# Side-chain recognition between a minibinder and B9 domain-containing protein 2

The target was B9 domain-containing protein 2.

Target sequence: MAEVHIVGTLTGASDFPSSRLSCRWKIVAGTGWRLLEGDAAGVTQVDAPEDSRFTVWSHPIDIHYGTRAVTGWPKLQVQVFRRDWRGRDELYGYGFTHIPSTPGDHTLAIPTWRPVLSFWDELSSSIFGTAAVLKNTDVVHAPADRFRLTTRSMGTVHVEVGVVLRNFEGYGVAM

Starting minibinder: HLTPEEREELRNRRKNKIMILVFDLQMALLELQEAAENGDKADEAELYAKAVKTLDQLEAAFEDYQAT

In silico complex, binder last:
């Protein structure tokens, strides 16, 4: 069984148009991957810096996986929420990236997006179109093109991660 | 019977859930499309099931939101 240790820090965020941000994160891996130790998901505290250009969370990531294959490689999803004065959260950014497959230290900069107001008008027709492609016909080239919703770019989530690989020699992967 | 404040909080939570599921579905569909283009049939089957499950969750969440 090959092993991957993902150790790092969800450092913070930049270039969001507001402060009072928190981040919900999770690692998603294929069915051949087994969590051996640590938590594959978490939530940061809210940070409200006087300088709204940078949010600092310094939230630890410490995850140990075992796997039988190199398919389904771990991916990091991040959801940035803004907390209003009443304590309610609003989605301000969603982003996604692959965990690096090379051993060593990496700096990740994850772009994020959010829906715009017209999103709600589009939603019913986008769901219907996607269902028609997936459920009622054979899989068509570019199924993602059928699920189109208007979004805008938001800020960037920053992660520092160290990757340690063990027992990957049988898969022809450089350790 | 929910109070007006409780109903508004429920509606807001349901909006957040829908937005997250929309992005999860977008990513699932992109992964499925990439697997199909690469000819990776084992991954394709797994990713197809993930996309359908995510779509079903989104449909249910949208119906719940419309009910509030």
């Amino acid at each position: 069984m090959a092993e991957v240790h993902i150790v790092g820090t969800l450092t913070g965020a930049s270039d969001f148009p507001s402060s009072r941000l928190s981040c919900r994160w999770k690692i998603v891996a294929g069915t051949g991957w087994r969590l051996l130790e640590g938590d594959a998901a978490g939530v940061t505290q809210v940070d409200a810096p006087e300088d709204s250009r940078f949010t600092v969370w310094s939230h630890p990531i410490d995850i140990h996986y075992g796997t039988r294959a190199v398919t389904g490689w771990p991916k990091l999803q991040v959801q940035v929420f803004r907390r209003d004065w009443r304590g309610r959260d609003e989605l301000y950014g969603y982003g996604f990236t692959h965990i690096p497959s090379t051993p060593g230290d990496h700096t990740l900069a994850i772009p994020t997006w959010r829906p715009v107001l017209s999103f709600w008008d589009e939603l019913s027709s986008s769901i219907f179109g996607t269902a028609a492609v997936l459920k009622n016909t054979d899989v068509v080239h570019a199924p993602a093109d059928r699920f189109r919703l208007t979004t805008r770019s938001m800020g960037t989530v920053h992660v520092e991660v160290g990757v340690v690989l063990r027992n990957f020699e049988g898969y022809g992967v450089a350790m | 019977h929910l109070t007006p404040e409780e109903r508004e909080e429920l509606r807001n939570r349901r909006k957040n859930k829908i937005m997250i599921l929309v992005f999860d579905l977008q990513m699932a569909l992109l992964e499925l499309q990439e697997a199909a283009e690469n000819g990776d049939k084992a991954d394709e089957a797994e990713l197809y099931a993930k996309a359908v499950k995510t779509l079903d969750q989104l449909e249910a969440a949208f119906e719940d939101y419309q009910a509030t």

All structures and binding effects described here were predicted by computation, and none was measured.

## The middle of helix 1 and its flanks

The first design carried M27F, at a helix 1 position where the binder's methionine lay against target Phe96. Engineered into the starting sequence, the mutation tightened predicted binding, and this design became the running best. Phe27 kept that contact and also reached target Val28 and Lys75. A broad, rigid ring probably covered this stretch of the target's strands better than a flexible methionine.

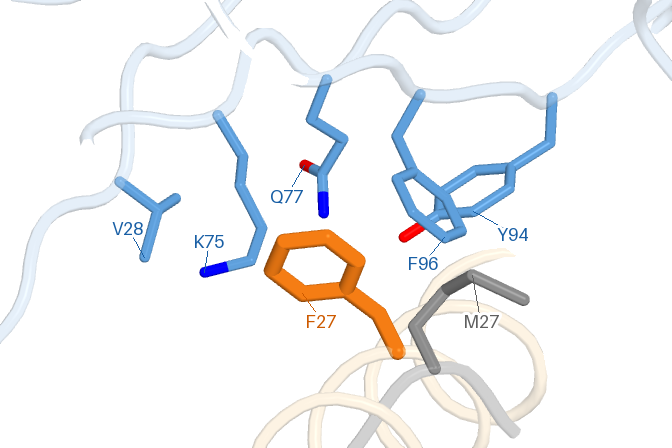
M27F, with the old side chain in gray, the new one in orange, and target residues including Val28, Lys75 and Phe96 in blue. The close-ups each come from a single predicted structure, whose polar contacts are dashed; the description keeps to bonds found in a majority of the models.

In E9D+V22A, binder Glu9 had lacked a steady partner, while Val22 had rested against target Phe119, Phe147 and Leu149. When this pair was modeled, it appeared to enhance binding greatly, and both mutations were carried forward. Asp9 formed a salt bridge with target Arg88, and Ala22 kept the valine's neighbors. The new charge pairing, an easier fit for the smaller side chain, or both could have accounted for the gain.

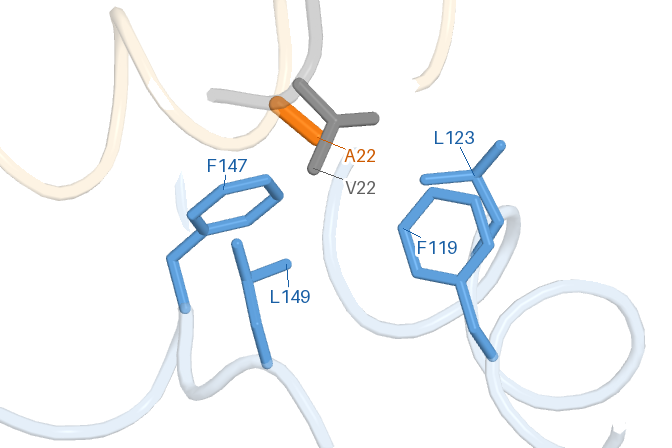
V22A among target Phe119, Leu123, Phe147 and Leu149.

D24Y+L55Y replaced binder Asp24, which hydrogen-bonded to target Gln77 and Tyr94, and Leu55 of binder helix 2, which met target Ile127, Thr130 and Ala131. With these mutations, the binder was predicted to bind far less tightly, and the running best stood. Tyr24 bonded to target Gln79 instead, and Tyr55 lost touch with target Thr130. Either ring may have been too bulky for its site.

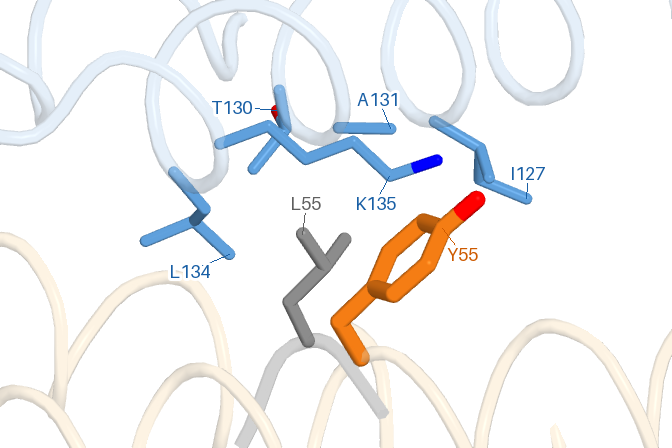
L55Y beside target Ile127, Thr130 and Ala131.

## The edges of the interface

L47W altered a leucine on binder helix 2 that had no lasting contact with the target. When tryptophan was put there, predicted affinity rose, and the mutation joined the running best. Trp47 reached target Val28, while binder Phe27 picked up target Val28, Lys75 and Gln77. The large indole probably spanned a gap that leucine could not, and may also have steadied the phenylalanine.

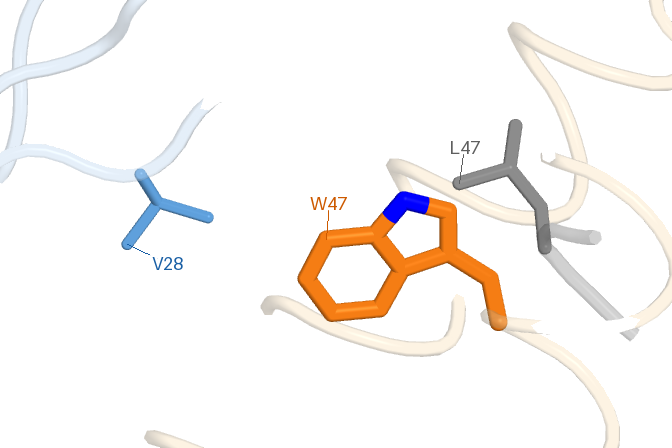
L47W beside target Val28.

N12L removed a binder asparagine that hydrogen-bonded to the backbone of target Asp89. Introduced into the running best, the mutation preserved computed binding and was not adopted on its own. Leu12 lay against target Arg88 and Glu90. Charged side chains have hydrocarbon stems, and packing along these may have compensated for the missing hydrogen bond.

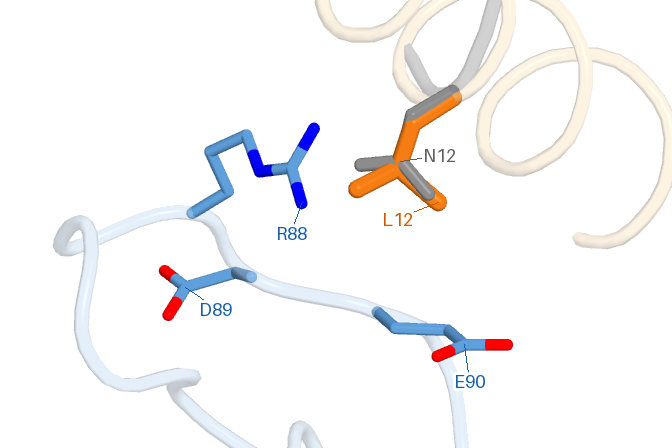
N12L with target Arg88, Asp89 and Glu90.

E8D shortened binder Glu8, which formed a salt bridge with target Arg88. As modeled, the change appeared to leave binding unaffected, and glutamate was retained. Asp8 paired with target Arg86 as well as Arg88. Ion pairs at a protein surface compete with water, which may explain why the added one brought no benefit.

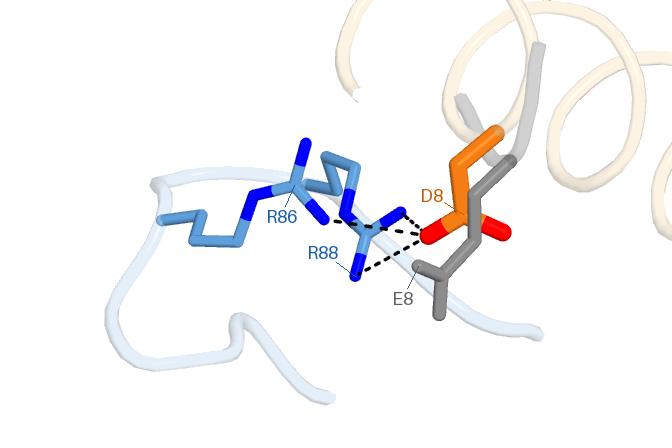
E8D near target Arg86 and Arg88.

In L29I+L32M, binder Leu29 had packed against target Leu134, Pro143, Ala144 and Phe147, whereas binder Leu32 had only grazed target Leu134 and Pro143. With both mutations, the modeled binder appeared to bind just as tightly, and neither was kept. Ile29 met target Arg146 and Phe147, and Met32 brushed target Leu134. This patch seemed to tolerate exchanges among nonpolar side chains of similar size.

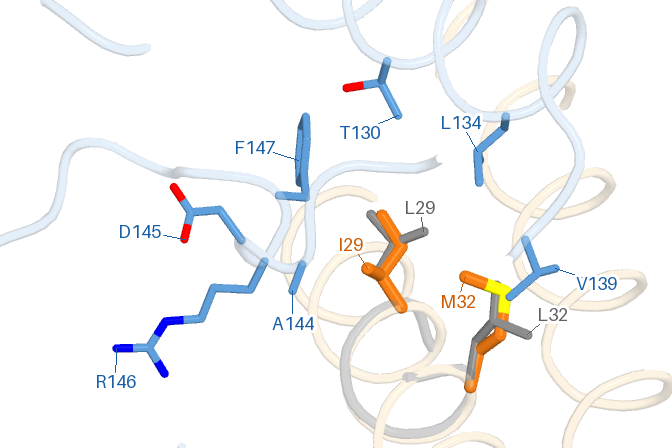
L29I+L32M amid target residues including Leu134, Ala144, Arg146 and Phe147.

## Around target Tyr94 and the Thr31 loop

F23A+D43F changed two separate sites. Binder Phe23 had nestled among target Leu91, Tyr94, Trp113, Arg114, Pro115, Leu149 and Thr151, while binder Asp43 had touched target Gly30 and hydrogen-bonded to target Thr31. When the pair was put into the binder, predicted affinity fell sharply, and the design was set aside. Ala23 retained only target Tyr94 and Trp113, and Phe43 lay on target Ala29 and Gly30 without the aspartate's hydrogen bonds. An underfilled pocket was a likely cause, although the lost bonds to the loop could also have contributed.

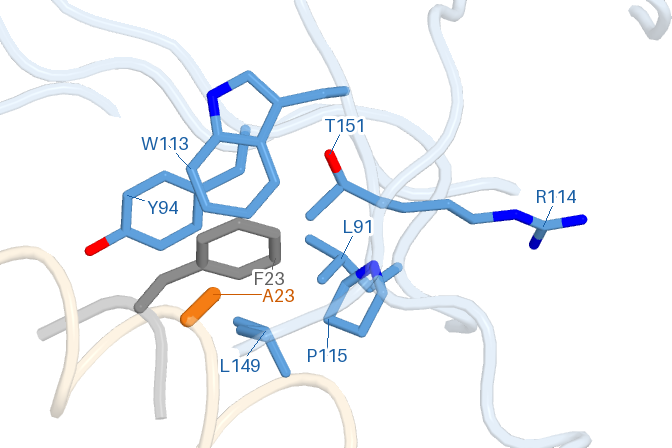
F23A surrounded by target residues including Leu91, Tyr94, Trp113 and Pro115.

E8Q+D24Y replaced binder Glu8, paired with target Arg88, and binder Asp24, hydrogen-bonded to target Tyr94. Engineered into the running best, these mutations loosened predicted binding severely and were dropped. Gln8 found no stable partner, and Tyr24 again bonded to target Gln79. Both designs containing D24Y had now suffered a large loss, which cast suspicion on tyrosine at this position, though neither tested it alone.

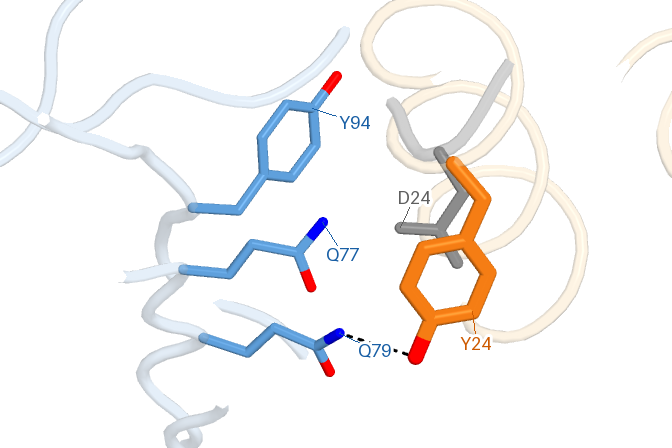
D24Y with target Gln77, Gln79 and Tyr94.

A42L enlarged an alanine on binder helix 2 that only skimmed target Thr31. The modeled mutation appeared to have no real effect on binding, so the running best was unchanged. Leu42 made the same glancing contact, suggesting that its extra carbons found little to cover. Binder Asp24 also lost its hydrogen bond to target Tyr94 at no evident cost, so the loss of that bond alone probably did not explain the D24Y results.

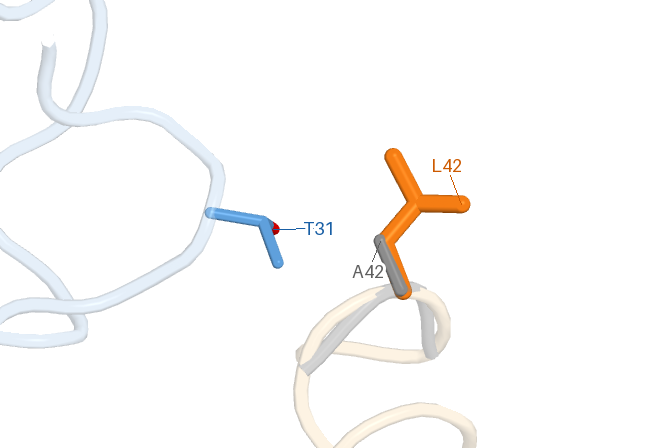
A42L next to target Thr31.

## Target Glu90, Trp120 and the surface facing helix 2

N12L+I18T again replaced binder Asn12, bonded to the backbone of target Asp89, together with binder Ile18, which leaned on target Phe119 and Trp120. With this pair, the binder was predicted to bind more tightly, and the design became the running best. Leu12 packed along target Arg88 and Glu90, Thr18 kept only target Trp120, and binder Lys15 gained a salt bridge to target Glu90 while also nearing the like charge of target Arg114. Since N12L alone had been neutral in the same background, the gain seemed to need I18T, by itself or in concert with Leu12. The threonine's own contacts did not explain why.

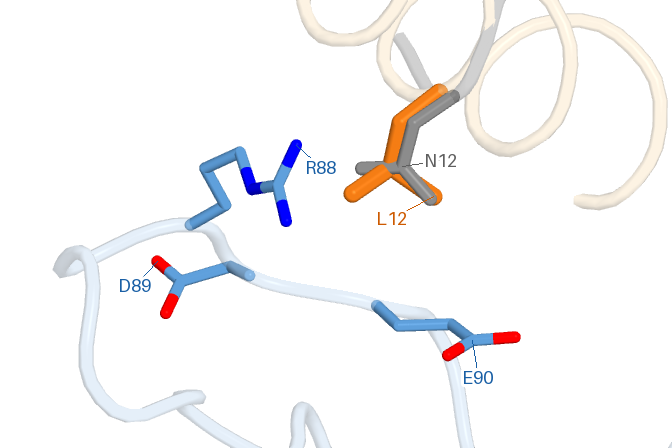
N12L alongside target Arg88, Asp89 and Glu90.

In E44M+Y48I, binder Glu44 had made no persistent contact, while Tyr48 had hydrogen-bonded to the backbone of target Leu134 and packed against that residue and target Val139. When these mutations were put into the binder, computed affinity held, and they were not carried forward. Met44 reached target Val140, Ile48 kept target Val139, and binder Ala51 and Val52 settled against target Leu134. The new nonpolar contacts may have offset the loss of the tyrosine.

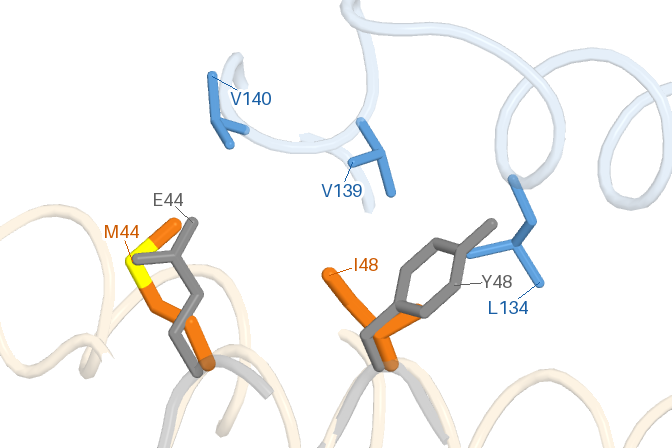
E44M+Y48I with target Leu134, Val139 and Val140.

E34R+A51E reversed the charge of binder Glu34, a salt-bridge partner of target Lys75, and added a charge at binder Ala51, which lay just within reach of target Leu134. Built into the running best, the pair preserved predicted binding and was not adopted. Arg34 rested on target His98 without the old bridge, while Glu51 packed against target Leu134 and paired with target Arg146. The ion pair gained may have balanced the one surrendered.

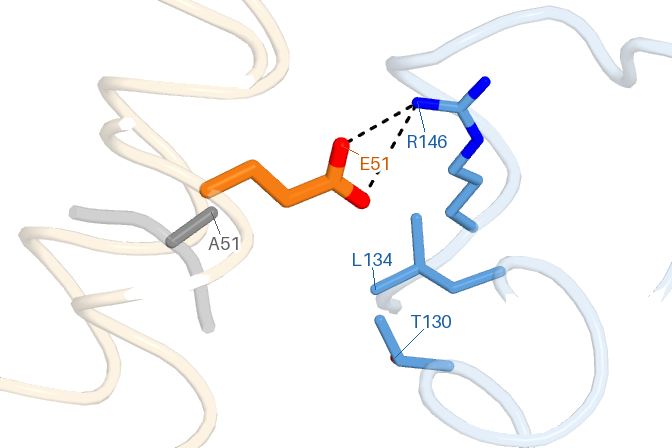
A51E near target Thr130, Leu134 and Arg146.

Q33E+F62Y altered binder Gln33, which touched target Ala142 and Pro143, and binder Phe62, which lay along target Trp120, Leu123 and Ser124. In the model, the combination appeared to leave binding as it was, and the running best stood. Glu33 added a hydrogen bond to the backbone of target Ala144, as did Tyr62 to that of target Trp120. These bonds may have done little more than repay the cost of taking polar groups out of water.

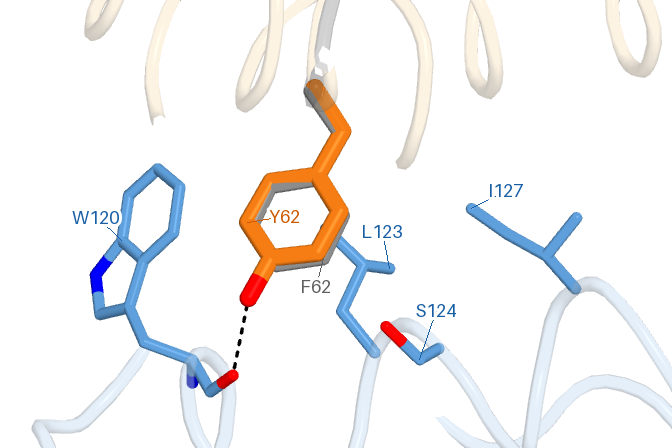
F62Y beside target Trp120, Leu123, Ser124 and Ile127.

M19T+F62Y combined the same replacement of binder Phe62 with one at Met19, which contacted target Leu91, Pro115 and Trp120. With these mutations, the binder was expected to bind about as tightly, and neither was retained. Thr19 kept target Leu91 and Pro115 but no longer reached target Trp120, whose backbone again bonded to Tyr62. The full length of methionine seemed dispensable, at least in this pairing.

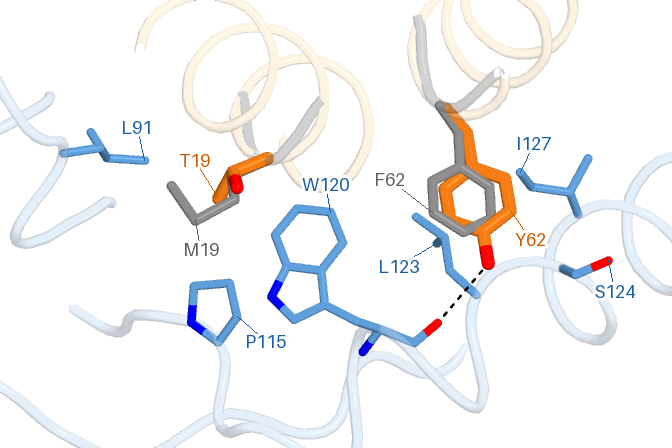
M19T+F62Y among target residues including Leu91, Pro115, Trp120 and Leu123.

## Helix 1 along the target's strands

E8M replaced binder Glu8, which in the running best made only fleeting contact with target Arg88. When methionine was put in its place, predicted affinity held, and glutamate stayed. Met8 was just as loosely associated with the arginine. Together with E8D, this suggested a peripheral position with little preference between an acidic and a nonpolar side chain.

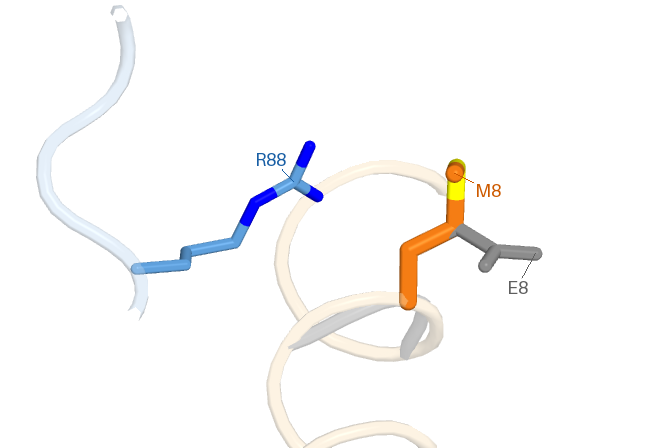
E8M next to target Arg88.

I20V+F23V trimmed binder Ile20, which packed against target Gln79, Phe81 and Leu91, and binder Phe23, seated in the pocket around target Tyr94 and Trp113. Engineered into the running best, the mutations greatly loosened computed binding and were discarded. Val20 kept only target Phe81, and Val23 only target Leu91 and Tyr94. As with the design containing F23A, an underfilled pocket offered a plausible explanation, though the shorter side chain at position 20 may have shared the blame.

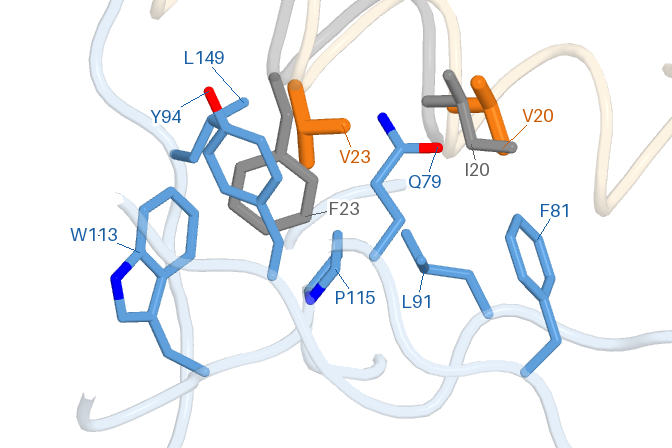
I20V+F23V with target residues including Phe81, Leu91, Tyr94 and Trp113.

In N16H+Q33I, binder Asn16 had hydrogen-bonded to the backbone of target Asp89 and Leu91 and touched target Glu90, while binder Gln33 had lain against target Ala142 and Pro143. When modeled, this pair appeared to impair binding, and it was not kept. His16 retained the bond to target Asp89 but not to Leu91, Ile33 shifted to target Ala144, and binder Lys15 lost its salt bridge to target Glu90. An amide can donate and accept hydrogen bonds along a strand's edge in a geometry that histidine may not have matched, but the effect of Q33I could not be separated.

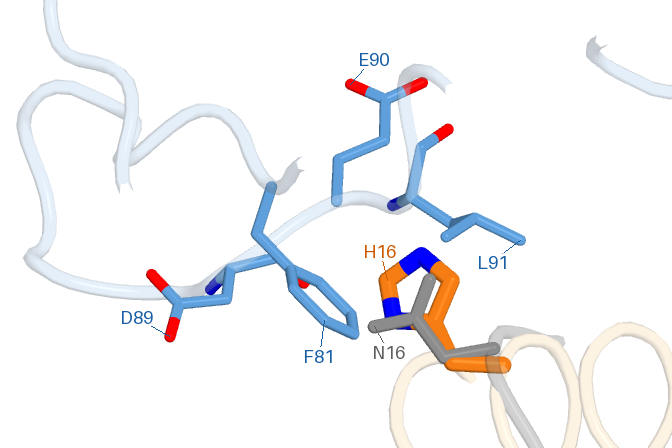
N16H beside target Phe81, Asp89, Glu90 and Leu91.

## The interface as a whole

The best design overall carried E9D+N12L+I18T+V22A+M27F+L47W. It was predicted to bind far better than the starting design, and its interface was modeled with confidence.

Its sequence was: HLTPEEREDLRLRRKNKTMILAFDLQFALLELQEAAENGDKADEAEWYAKAVKTLDQLEAAFEDYQAT

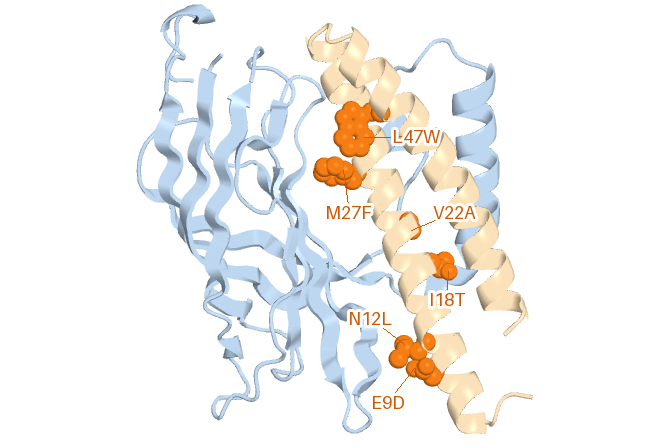
The whole final complex, with the target in pale blue, the binder in pale orange, and side chains that differ from the start as orange spheres.

The predictions favored a binder whose first helix presented aromatic rings to the target's strands: Phe23 in the pocket around target Tyr94, Trp113 and Pro115, and Phe27 over target Val28, Lys75 and Phe96. From helix 2, Trp47 extended this aromatic surface, while Leu55, Leu58 and Phe62 covered the target's helical surface from Trp120 to Ala131. Only M27F and L47W improved predicted binding as single mutations. Elsewhere, smaller side chains featured in favorable pairs, with Ala22 facing target Phe119 and Phe147, and Thr18 facing target Trp120.

Among polar groups, the favored designs placed Asp9 near target Arg88, the amide of Asn16 against the backbone of target Asp89 and Leu91, and a compact Asp24 near target Tyr94. Binder positions 8 and 42 appeared tolerant, and extra surface salt bridges or hydrogen bonds often brought no predicted gain. The predictions argued most strongly against shrinking Phe23 or placing tyrosine at position 24, and less strongly against N16H+Q33I. Each of these warnings came from paired mutations, so the cautious choice was also to preserve binder Ile20, Asp43 and Leu55.